The target is N-acetylmuramoyl-L-alanine amidase from Bacillota.

Target sequence: MLIEKKLIRYNYMKRQGQARPRYIVVHDTGNPNVGADAIAHYRYFNGGNRQASAHYFVDDKRIVETVETANASWHCGDGHGRYGITNSNSIGVEICINRDGNYESALENARKIVRFLMDFYNIPLDRVVRHFDASHKICPRSMSDNNWKKWWEFKASL

Starting minibinder sequence: MIDLDRKLSRFRLLFRALRAAAGGDEAEAERLYRQLLREGADEEMLRQIFRFMRRRGRERGRILDEQEVKAEFNRFKEEYGAERAIRRWLEA

Structure prediction before any mutation:
Amino acid sequence: MLIEKKLIRYNYMKRQGQARPRYIVVHDTGNPNVGADAIAHYRYFNGGNRQASAHYFVDDKRIVETVETANASWHCGDGHGRYGITNSNSIGVEICINRDGNYESALENARKIVRFLMDFYNIPLDRVVRHFDASHKICPRSMSDNNWKKWWEFKASL
Amino acid sequence: MIDLDRKLSRFRLLFRALRAAAGGDEAEAERLYRQLLREGADEEMLRQIFRFMRRRGRERGRILDEQEVKAEFNRFKEEYGAERAIRRWLEA
């Protein structure tokens, strides 16, 4: 399995207050359209000011790093730090949900990159969280049914 | 293009080496140091982190478990500003 480093020129910043990665925040892209894969999201966020981004976009075929993890991406600012999780102290991982992709394969690729990040940054399992935990937005929506059953399964398999 | 399996293998090799250095197993530490050089790791960075881990191991007076080695690795990265250099090597 390959990681593709495709760094965006917009939509990221230095981590504030000498913050370091302490959380991994899992999202889905919310875009089920055919072709809305990891590379499509790179192109979108590299195409101008979107006021949003993530460190990784993950589909069934690849993992795309779009923001270096030394920097902050703009993936959970809607929480305003209310729950202790910020863009500056976290890493954002976005799971693509495009109709032409295999969702379960995308989840497996997401588990692989999350496991690496947990080890590299010494982030414990209880700090692998949903966007929901950062802001109460229903995200990743694709895991939210049945009281987040798929989320707890995803987390248990890490 | 970065091979995640190679990246993970290099990371595991590094952690085995750091555990050996911290544990005072000098023969194993030297063997793995040479292997890390063959994997393209920066020698100055290796000297710094091995020196750090040896010191931490002596201060603790016991063998570090995996979580303790991860914690000391994190501390090294923070104190020496080494995150980007280590990422570059893992991804090379």
């Amino acid at each position: 399995m390959l990681i593709e480093k495709k760094l965006i020129r917009y939509n990221y910043m230095k981590r504030q207050g000498q913050a370091r990665p302490r959380y991994i925040v899992v999202h889905d892209t919310g875009n089920p359209n055919v072709g809305a894969d990891a590379i499509a999201h790179y192109r979108y966020f590299n195409g101008g000011n979107r006021q949003a981004s993530a460190h990784y976009f993950v589909d069934d075929k690849r993992i795309v790093e779009t923001v270096e993890t030394a920097n902050a991406s703009w993936h959970c600012g809607d929480g305003h730090g209310r729950y202790g999780i910020t863009n500056s102290n976290s890493i954002g991982v976005e799971i693509c949900i495009n109709r032409d992709g295999n969702y379960e394969s995308a989840l497996e690729n997401a588990r692989k990159i999350v496991r690496f990040l947990m080890d590299f940054y010494n982030i414990p399992l209880d700090r692998v969280v949903r966007h929901f935990d950062a802001s109460h937005k229903i995200c990743p929506r694709s895991m939210s049914d049945n009281n987040w059953k798929k989320w707890w399964e995803f987390k248990a398999s890490l | 293009m970065i091979d995640l399996d190679r990246k993970l293998s290099r990371f595991r090799l590094l952690f085995r080496a750091l555990r050996a250095a911290a544990g005072g197993d000098e023969a194993e530490a030297e063997r793995l140091y040479r292997q890390l050089l063959r994997e393209g790791a920066d020698e100055e960075m290796l000297r710094q982190i091995f020196r750090f881990m040896r010191r931490r191991g002596r201060e603790r007076g016991r063998i570090l478990d995996e979580q303790e080695v991860k914690a000391e690795f994190n501390r090294f990265k923070e104190e020496y500003g080494a995150e980007r250099a280590i990422r570059r090597w893992l991804e090379a």

All structures and binding effects described here are computed predictions, not measurements.

## Variant 1

Problem: What do K70N and F73L, both in binder helix 4, do to the starting design, our first baseline?

Solution: Predicted affinity decreases sharply, and neither swap is kept. In the baseline, K70 forms a salt bridge with target D119, while F73 only grazes target F120. The variant has no reliable bound structure, and the loss of a charge cannot be separated from the loss of an aromatic ring.

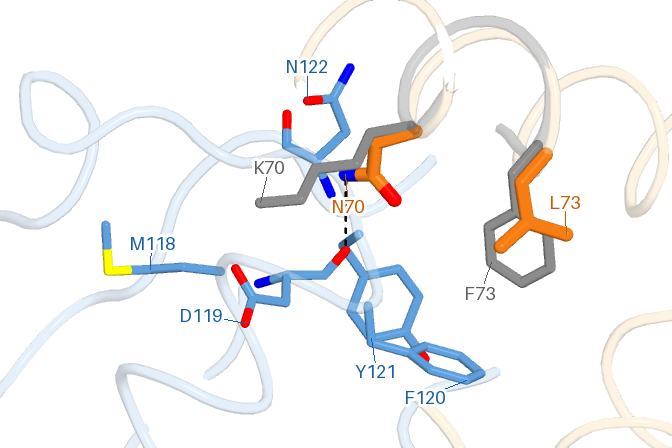
K70N and F73L near target M118 through N122, with old side chains gray, new ones orange and target residues blue. Each close-up shows one of several predicted models, with close polar atoms joined by dashes; the text goes by what most predictions agree on, which may be fewer bonds.

## Variant 2

Problem: How does the binder fare with K70A in helix 4 and E83M in helix 5?

Solution: It is predicted to bind far worse. Alanine cannot keep the salt bridge to target D119. E83 lies against target F120 and Y121 and hydrogen-bonds to the latter, a role methionine suits poorly. Either loss may matter, but the variant's placement is uncertain.

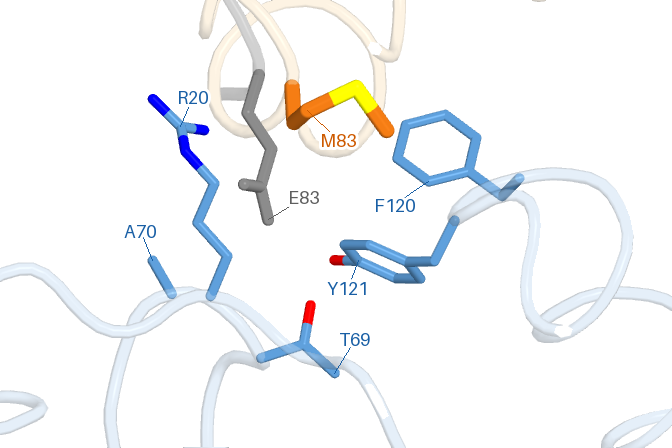
E83M beside target R20, T69, A70, F120 and Y121.

## Variant 3

Problem: What follows from I86T alone, in binder helix 5?

Solution: The swap is predicted to be very harmful. I86 rests against target F120. Threonine is smaller and more polar, so it probably covers that ring less well, although no dependable model of the new complex emerges.

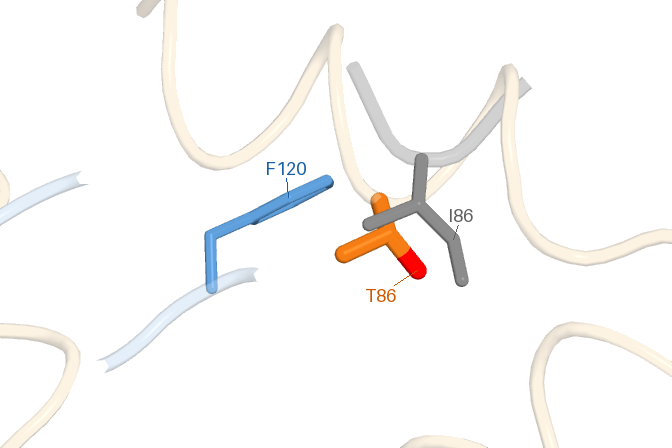
I86T next to target F120.

## Variant 4

Problem: What happens with N74Q in helix 4 and A92S at the binder's C-terminus?

Solution: Predicted affinity increases, and both swaps enter the baseline. N74 only brushes target F120, Y121 and N122, whereas the longer Q74 packs against target R20. Binder R84 also gains a salt bridge to target E68. Position 92 makes no lasting contact either way, so glutamine's reach is a plausible cause, though it is not tested alone.

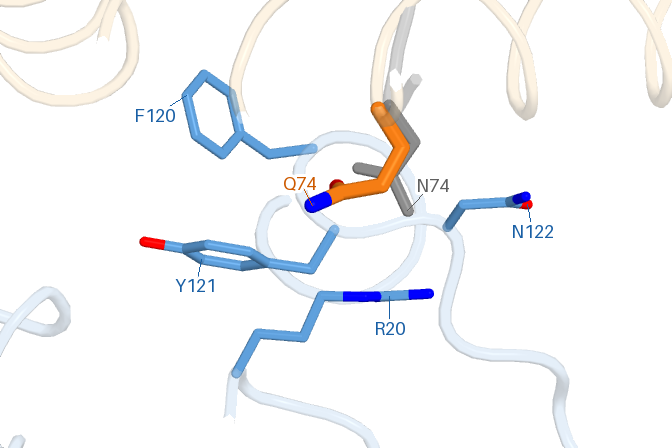
N74Q among target R20, F120, Y121 and N122.

## Variant 5

Problem: How does the binder respond to E83T and E91Q, both in helix 5?

Solution: Predicted affinity decreases greatly. In the baseline, E83 hydrogen-bonds to target Y121, and E91 pairs with target K5 despite lying near the like-charged target E65. Removing both negative charges may undermine these polar contacts, but the new arrangement is too uncertain to read.

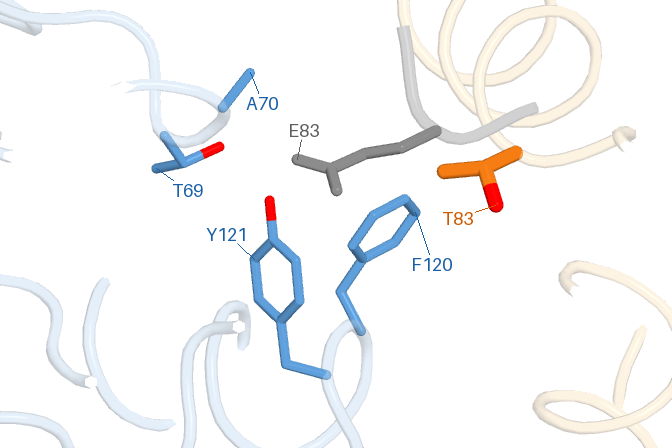
E83T with target T69, A70, F120 and Y121.

## Variant 6

Problem: What is the effect of L8E in binder helix 1 together with K70I in helix 4?

Solution: The pair is predicted to be harmful. L8 touches target F116, an unwelcoming neighbor for a charged glutamate. K70 contacts target N122 and forms a salt bridge with target D119 that isoleucine cannot make. No trustworthy pose is found, and either swap could be responsible.

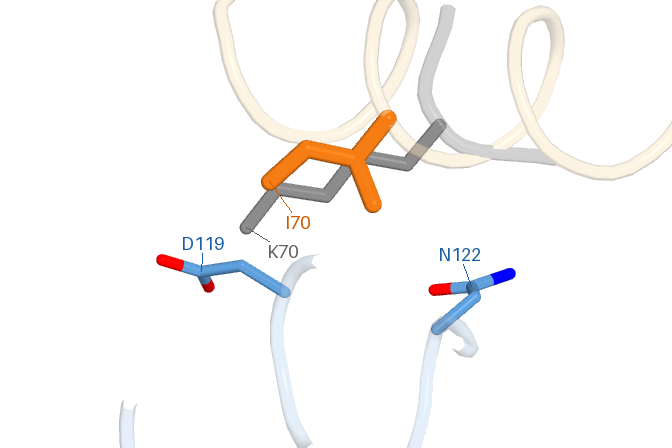
K70I beside target D119 and N122.

## Variant 7

Problem: What comes of K7M and S9R, both in binder helix 1?

Solution: This variant is predicted to bind far better and becomes the baseline. Like the lysine before it, M7 meets target F116, and an uncharged side chain may suit that ring better. Position 9 has no stable target contact before or after, but may still contribute. Binder L4 now reaches target F116, and Q74 leaves target R20 for target Y121 and a hydrogen bond to the F120 backbone. Binder K70 loses its salt bridge to target D119, suggesting that this bridge is dispensable.

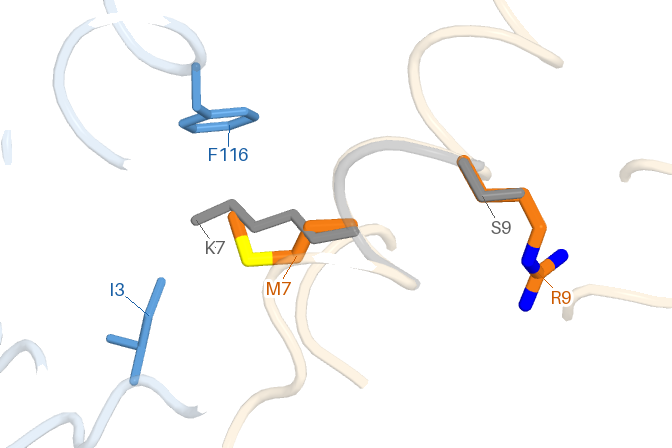
K7M and S9R with target I3 and F116.

## Variant 8

Problem: Does M1Y, in the binder's N-terminal loop, alter the prediction?

Solution: Predicted affinity is essentially unchanged, so the baseline keeps M1. Tyrosine lies against target L2 and E4 just as methionine does, and its ring finds no new partner.

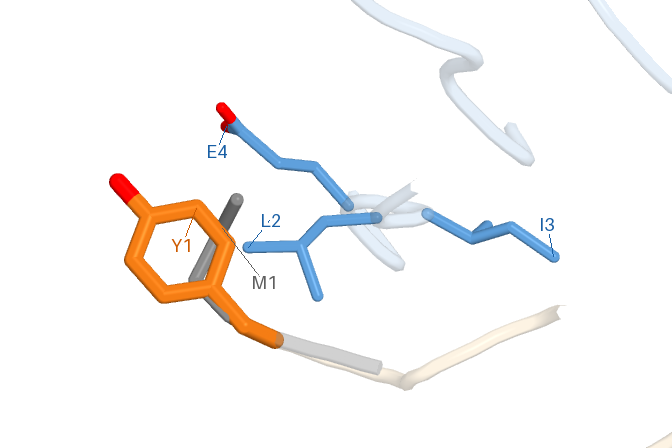
M1Y alongside target L2, I3 and E4.

## Variant 9

Problem: How does E83Y, in binder helix 5, compare with the baseline?

Solution: It is predicted to bind worse. Tyrosine still touches target F120 and Y121, but loses glutamate's contact with target A70 and its hydrogen bond to Y121. Binder Q74 shifts its hydrogen bond from the target's F120 backbone to that of Y121, and binder Q67 loses one to target N122. Aromatic packing apparently cannot replace the acid.

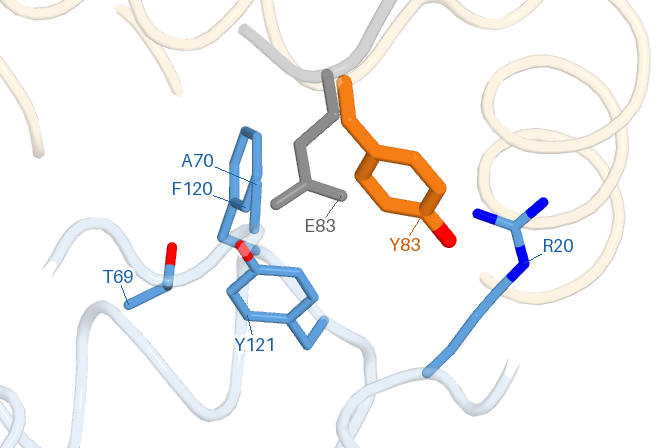
E83Y near target R20, T69, A70, F120 and Y121.

## Variant 10

Problem: What does L8M do in binder helix 1?

Solution: The swap is predicted to be helpful and joins the baseline. Both side chains lean on target F116. Flexible methionine may fit the ring more comfortably, but the unchanged contacts do not explain the gain.

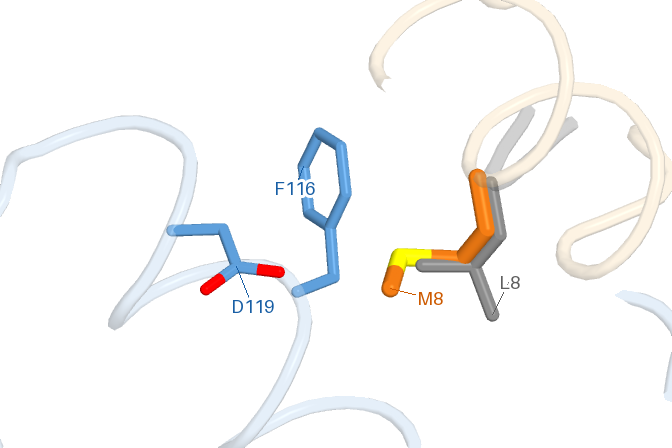
L8M beside target F116 and D119.

## Variant 11

Problem: What happens when I86K places a positive charge in binder helix 5?

Solution: Predicted affinity decreases steeply. Lysine keeps the contact with target F120 and even adds a salt bridge to target E65 and a hydrogen bond to target T69. However, binder E83 now sits near the like-charged target E68, and Q74 loses its bond to the target backbone. Together with I86T, this suggests that position 86 needs nonpolar bulk more than extra polar bonds.

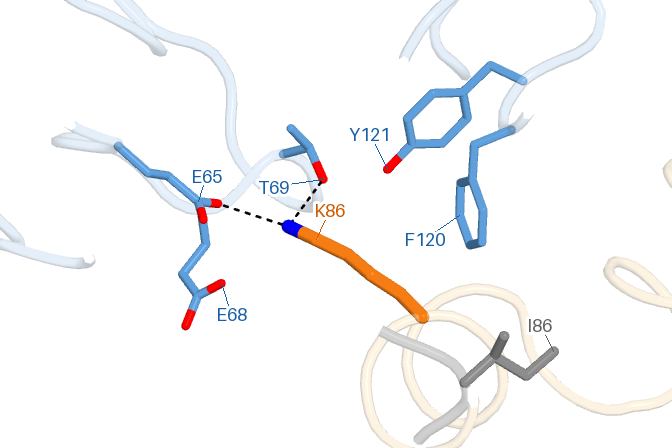
I86K among target E65, E68, T69, F120 and Y121.

## Variant 12

Problem: How do D3L, in the binder's N-terminal loop, and E83R, in helix 5, perform together?

Solution: They are predicted to be strongly harmful. L3 settles against target L2, which D3 hardly reaches. R83, however, gives up glutamate's contacts with target A70, F120 and Y121 and brings a positive charge near target R20. Repulsion is a likely contributor, though D3L cannot be excluded.

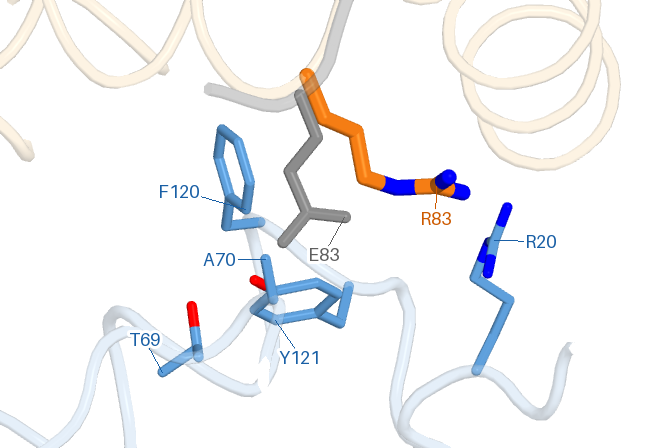
E83R with target R20, T69, A70, F120 and Y121.

## Variant 13

Problem: What results from L90N and E91R, at the end of binder helix 5?

Solution: The design is predicted to bind much worse. L90 covers target F116 and F120, while polar N90 only skims them. R91 turns a salt bridge with target K5 into a meeting of positive charges. Both lost packing and repulsion could contribute.

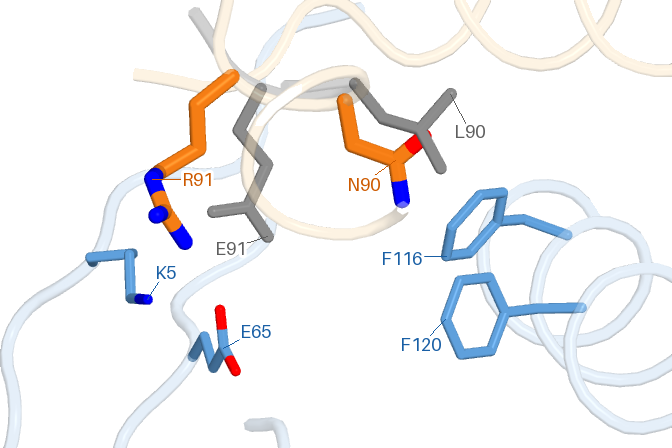
L90N and E91R near target K5, E65, F116 and F120.

## Variant 14

Problem: Where do M8I in helix 1 and E83D in helix 5 leave the binder?

Solution: The pair is predicted to be harmless, but brings no gain and is not kept. I8 has little of methionine's contact with target F116. D83 trades glutamate's packing and its hydrogen bond to target Y121 for a salt bridge with target R20. Negative charge may thus matter more than that hydrogen bond, although the swaps could also offset each other.

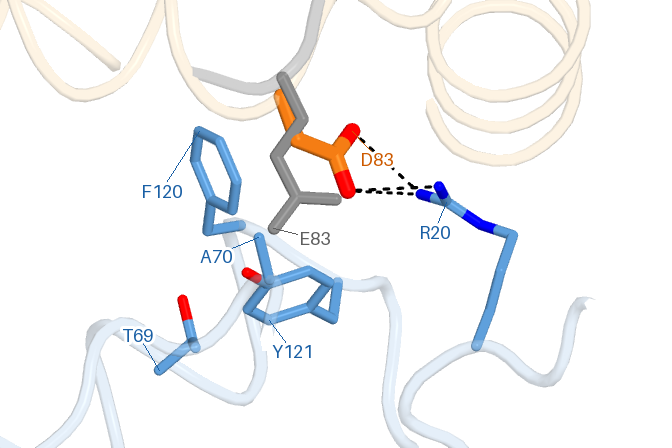
E83D beside target R20, T69, A70, F120 and Y121.

## Variant 15

Problem: What do M1L at the binder's N-terminus and R84L in helix 5 bring?

Solution: Predicted affinity stays about level, and the baseline stands. L1 preserves the contacts with target L2 and E4. Position 84 exchanges a salt bridge with target E68 for packing against target A70, possibly an even trade.

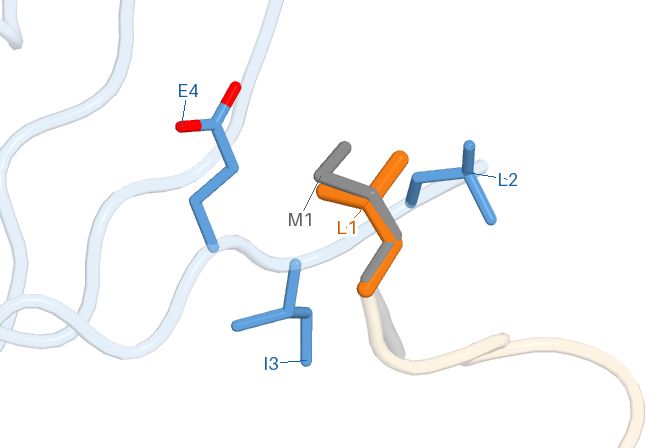
M1L next to target L2, I3 and E4.

## Variant 16

Problem: How does I2V, in the binder's N-terminal loop, turn out?

Solution: It is predicted to bind about equally well and is not adopted. Valine retains isoleucine's packing against target I3 and K5. It also keeps the hydrogen bond to target I3, which joins the two backbones and so need not depend on side-chain length.

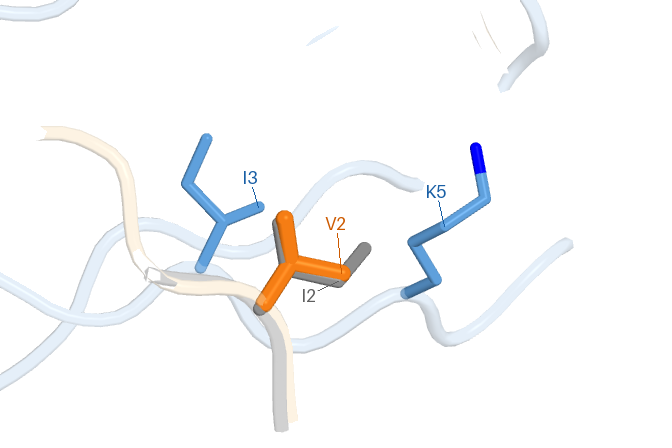
I2V alongside target I3 and K5.

## Variant 17

Problem: What is the consequence of K77I in binder helix 4?

Solution: Predicted affinity holds roughly steady, so K77 stays. Lysine touches target F120 and hydrogen-bonds to its backbone, whereas isoleucine scarcely reaches target F120 or R20. A new salt bridge between binder E83 and target R20 may compensate.

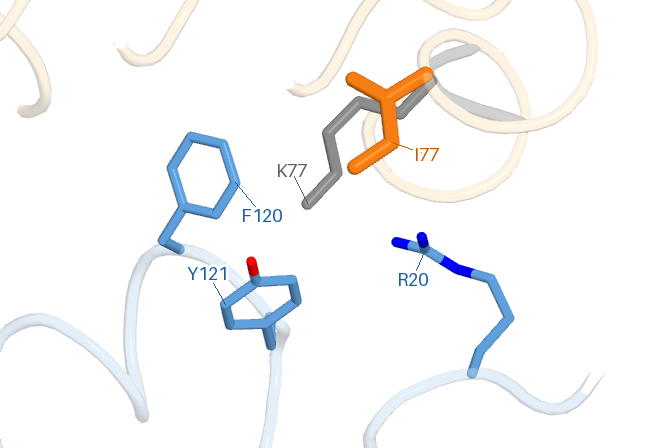
K77I near target R20, F120 and Y121.

## Variant 18

Problem: How does the binder fare with I2M in its N-terminal loop and L90A in helix 5?

Solution: Predicted affinity decreases by a wide margin. M2 keeps isoleucine's contacts with target I3 and K5, but little A90 loses leucine's hold on target F116 and F120. Binder R87 also loses a hydrogen bond to target Y56. As in variant 13, position 90 is a suspect without being isolated.

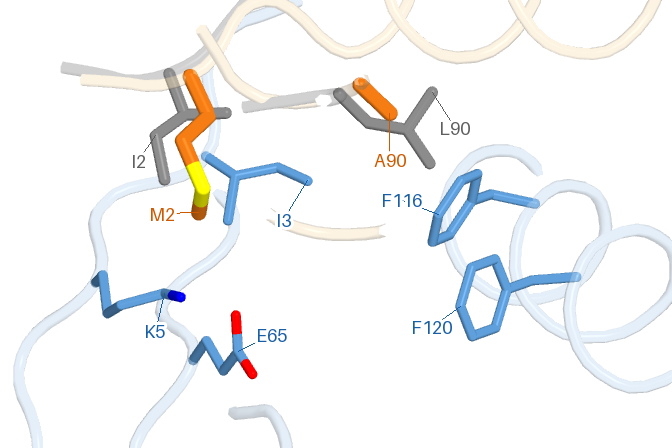
I2M and L90A with target I3, K5, E65, F116 and F120.

## What the predictions favor

The best design is variant 10, which carries K7M, L8M, S9R, N74Q and A92S and is predicted to bind far better than the start.

Final sequence: MIDLDRMMRRFRLLFRALRAAAGGDEAEAERLYRQLLREGADEEMLRQIFRFMRRRGRERGRILDEQEVKAEFQRFKEEYGAERAIRRWLES

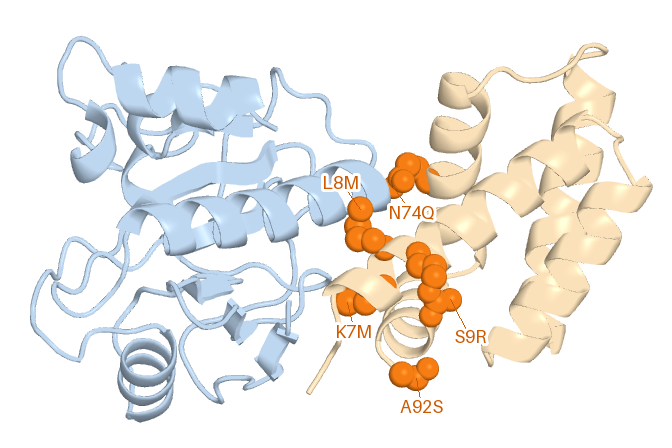
The final complex, with the target pale blue, the binder pale orange and side chains that differ from the start as orange spheres.

The predictions favor nonpolar cover for target F116 and F120. Binder L4, M7 and M8 meet the first ring, F11 and I86 meet the second, and L90 spans both. The binder's N-terminal loop pairs with the target backbone at I3 and accepts the other hydrophobic side chains tried at positions 1 and 2.

Around this core, the models favor matched polar groups, especially an acid at binder position 83, near target R20 and Y121. Binder Q74 hydrogen-bonds to the target's F120 backbone, while binder R87 and E91 pair with target E65 and K5, respectively, though none of these three is tested alone. Binder positions 77 and 84 appear more forgiving.

The predictions argue against polar or charged residues at binder position 86, small or polar ones at 90, and loss of the negative charge at 83. They favor preserving the nonpolar core even when a swap there would add a salt bridge.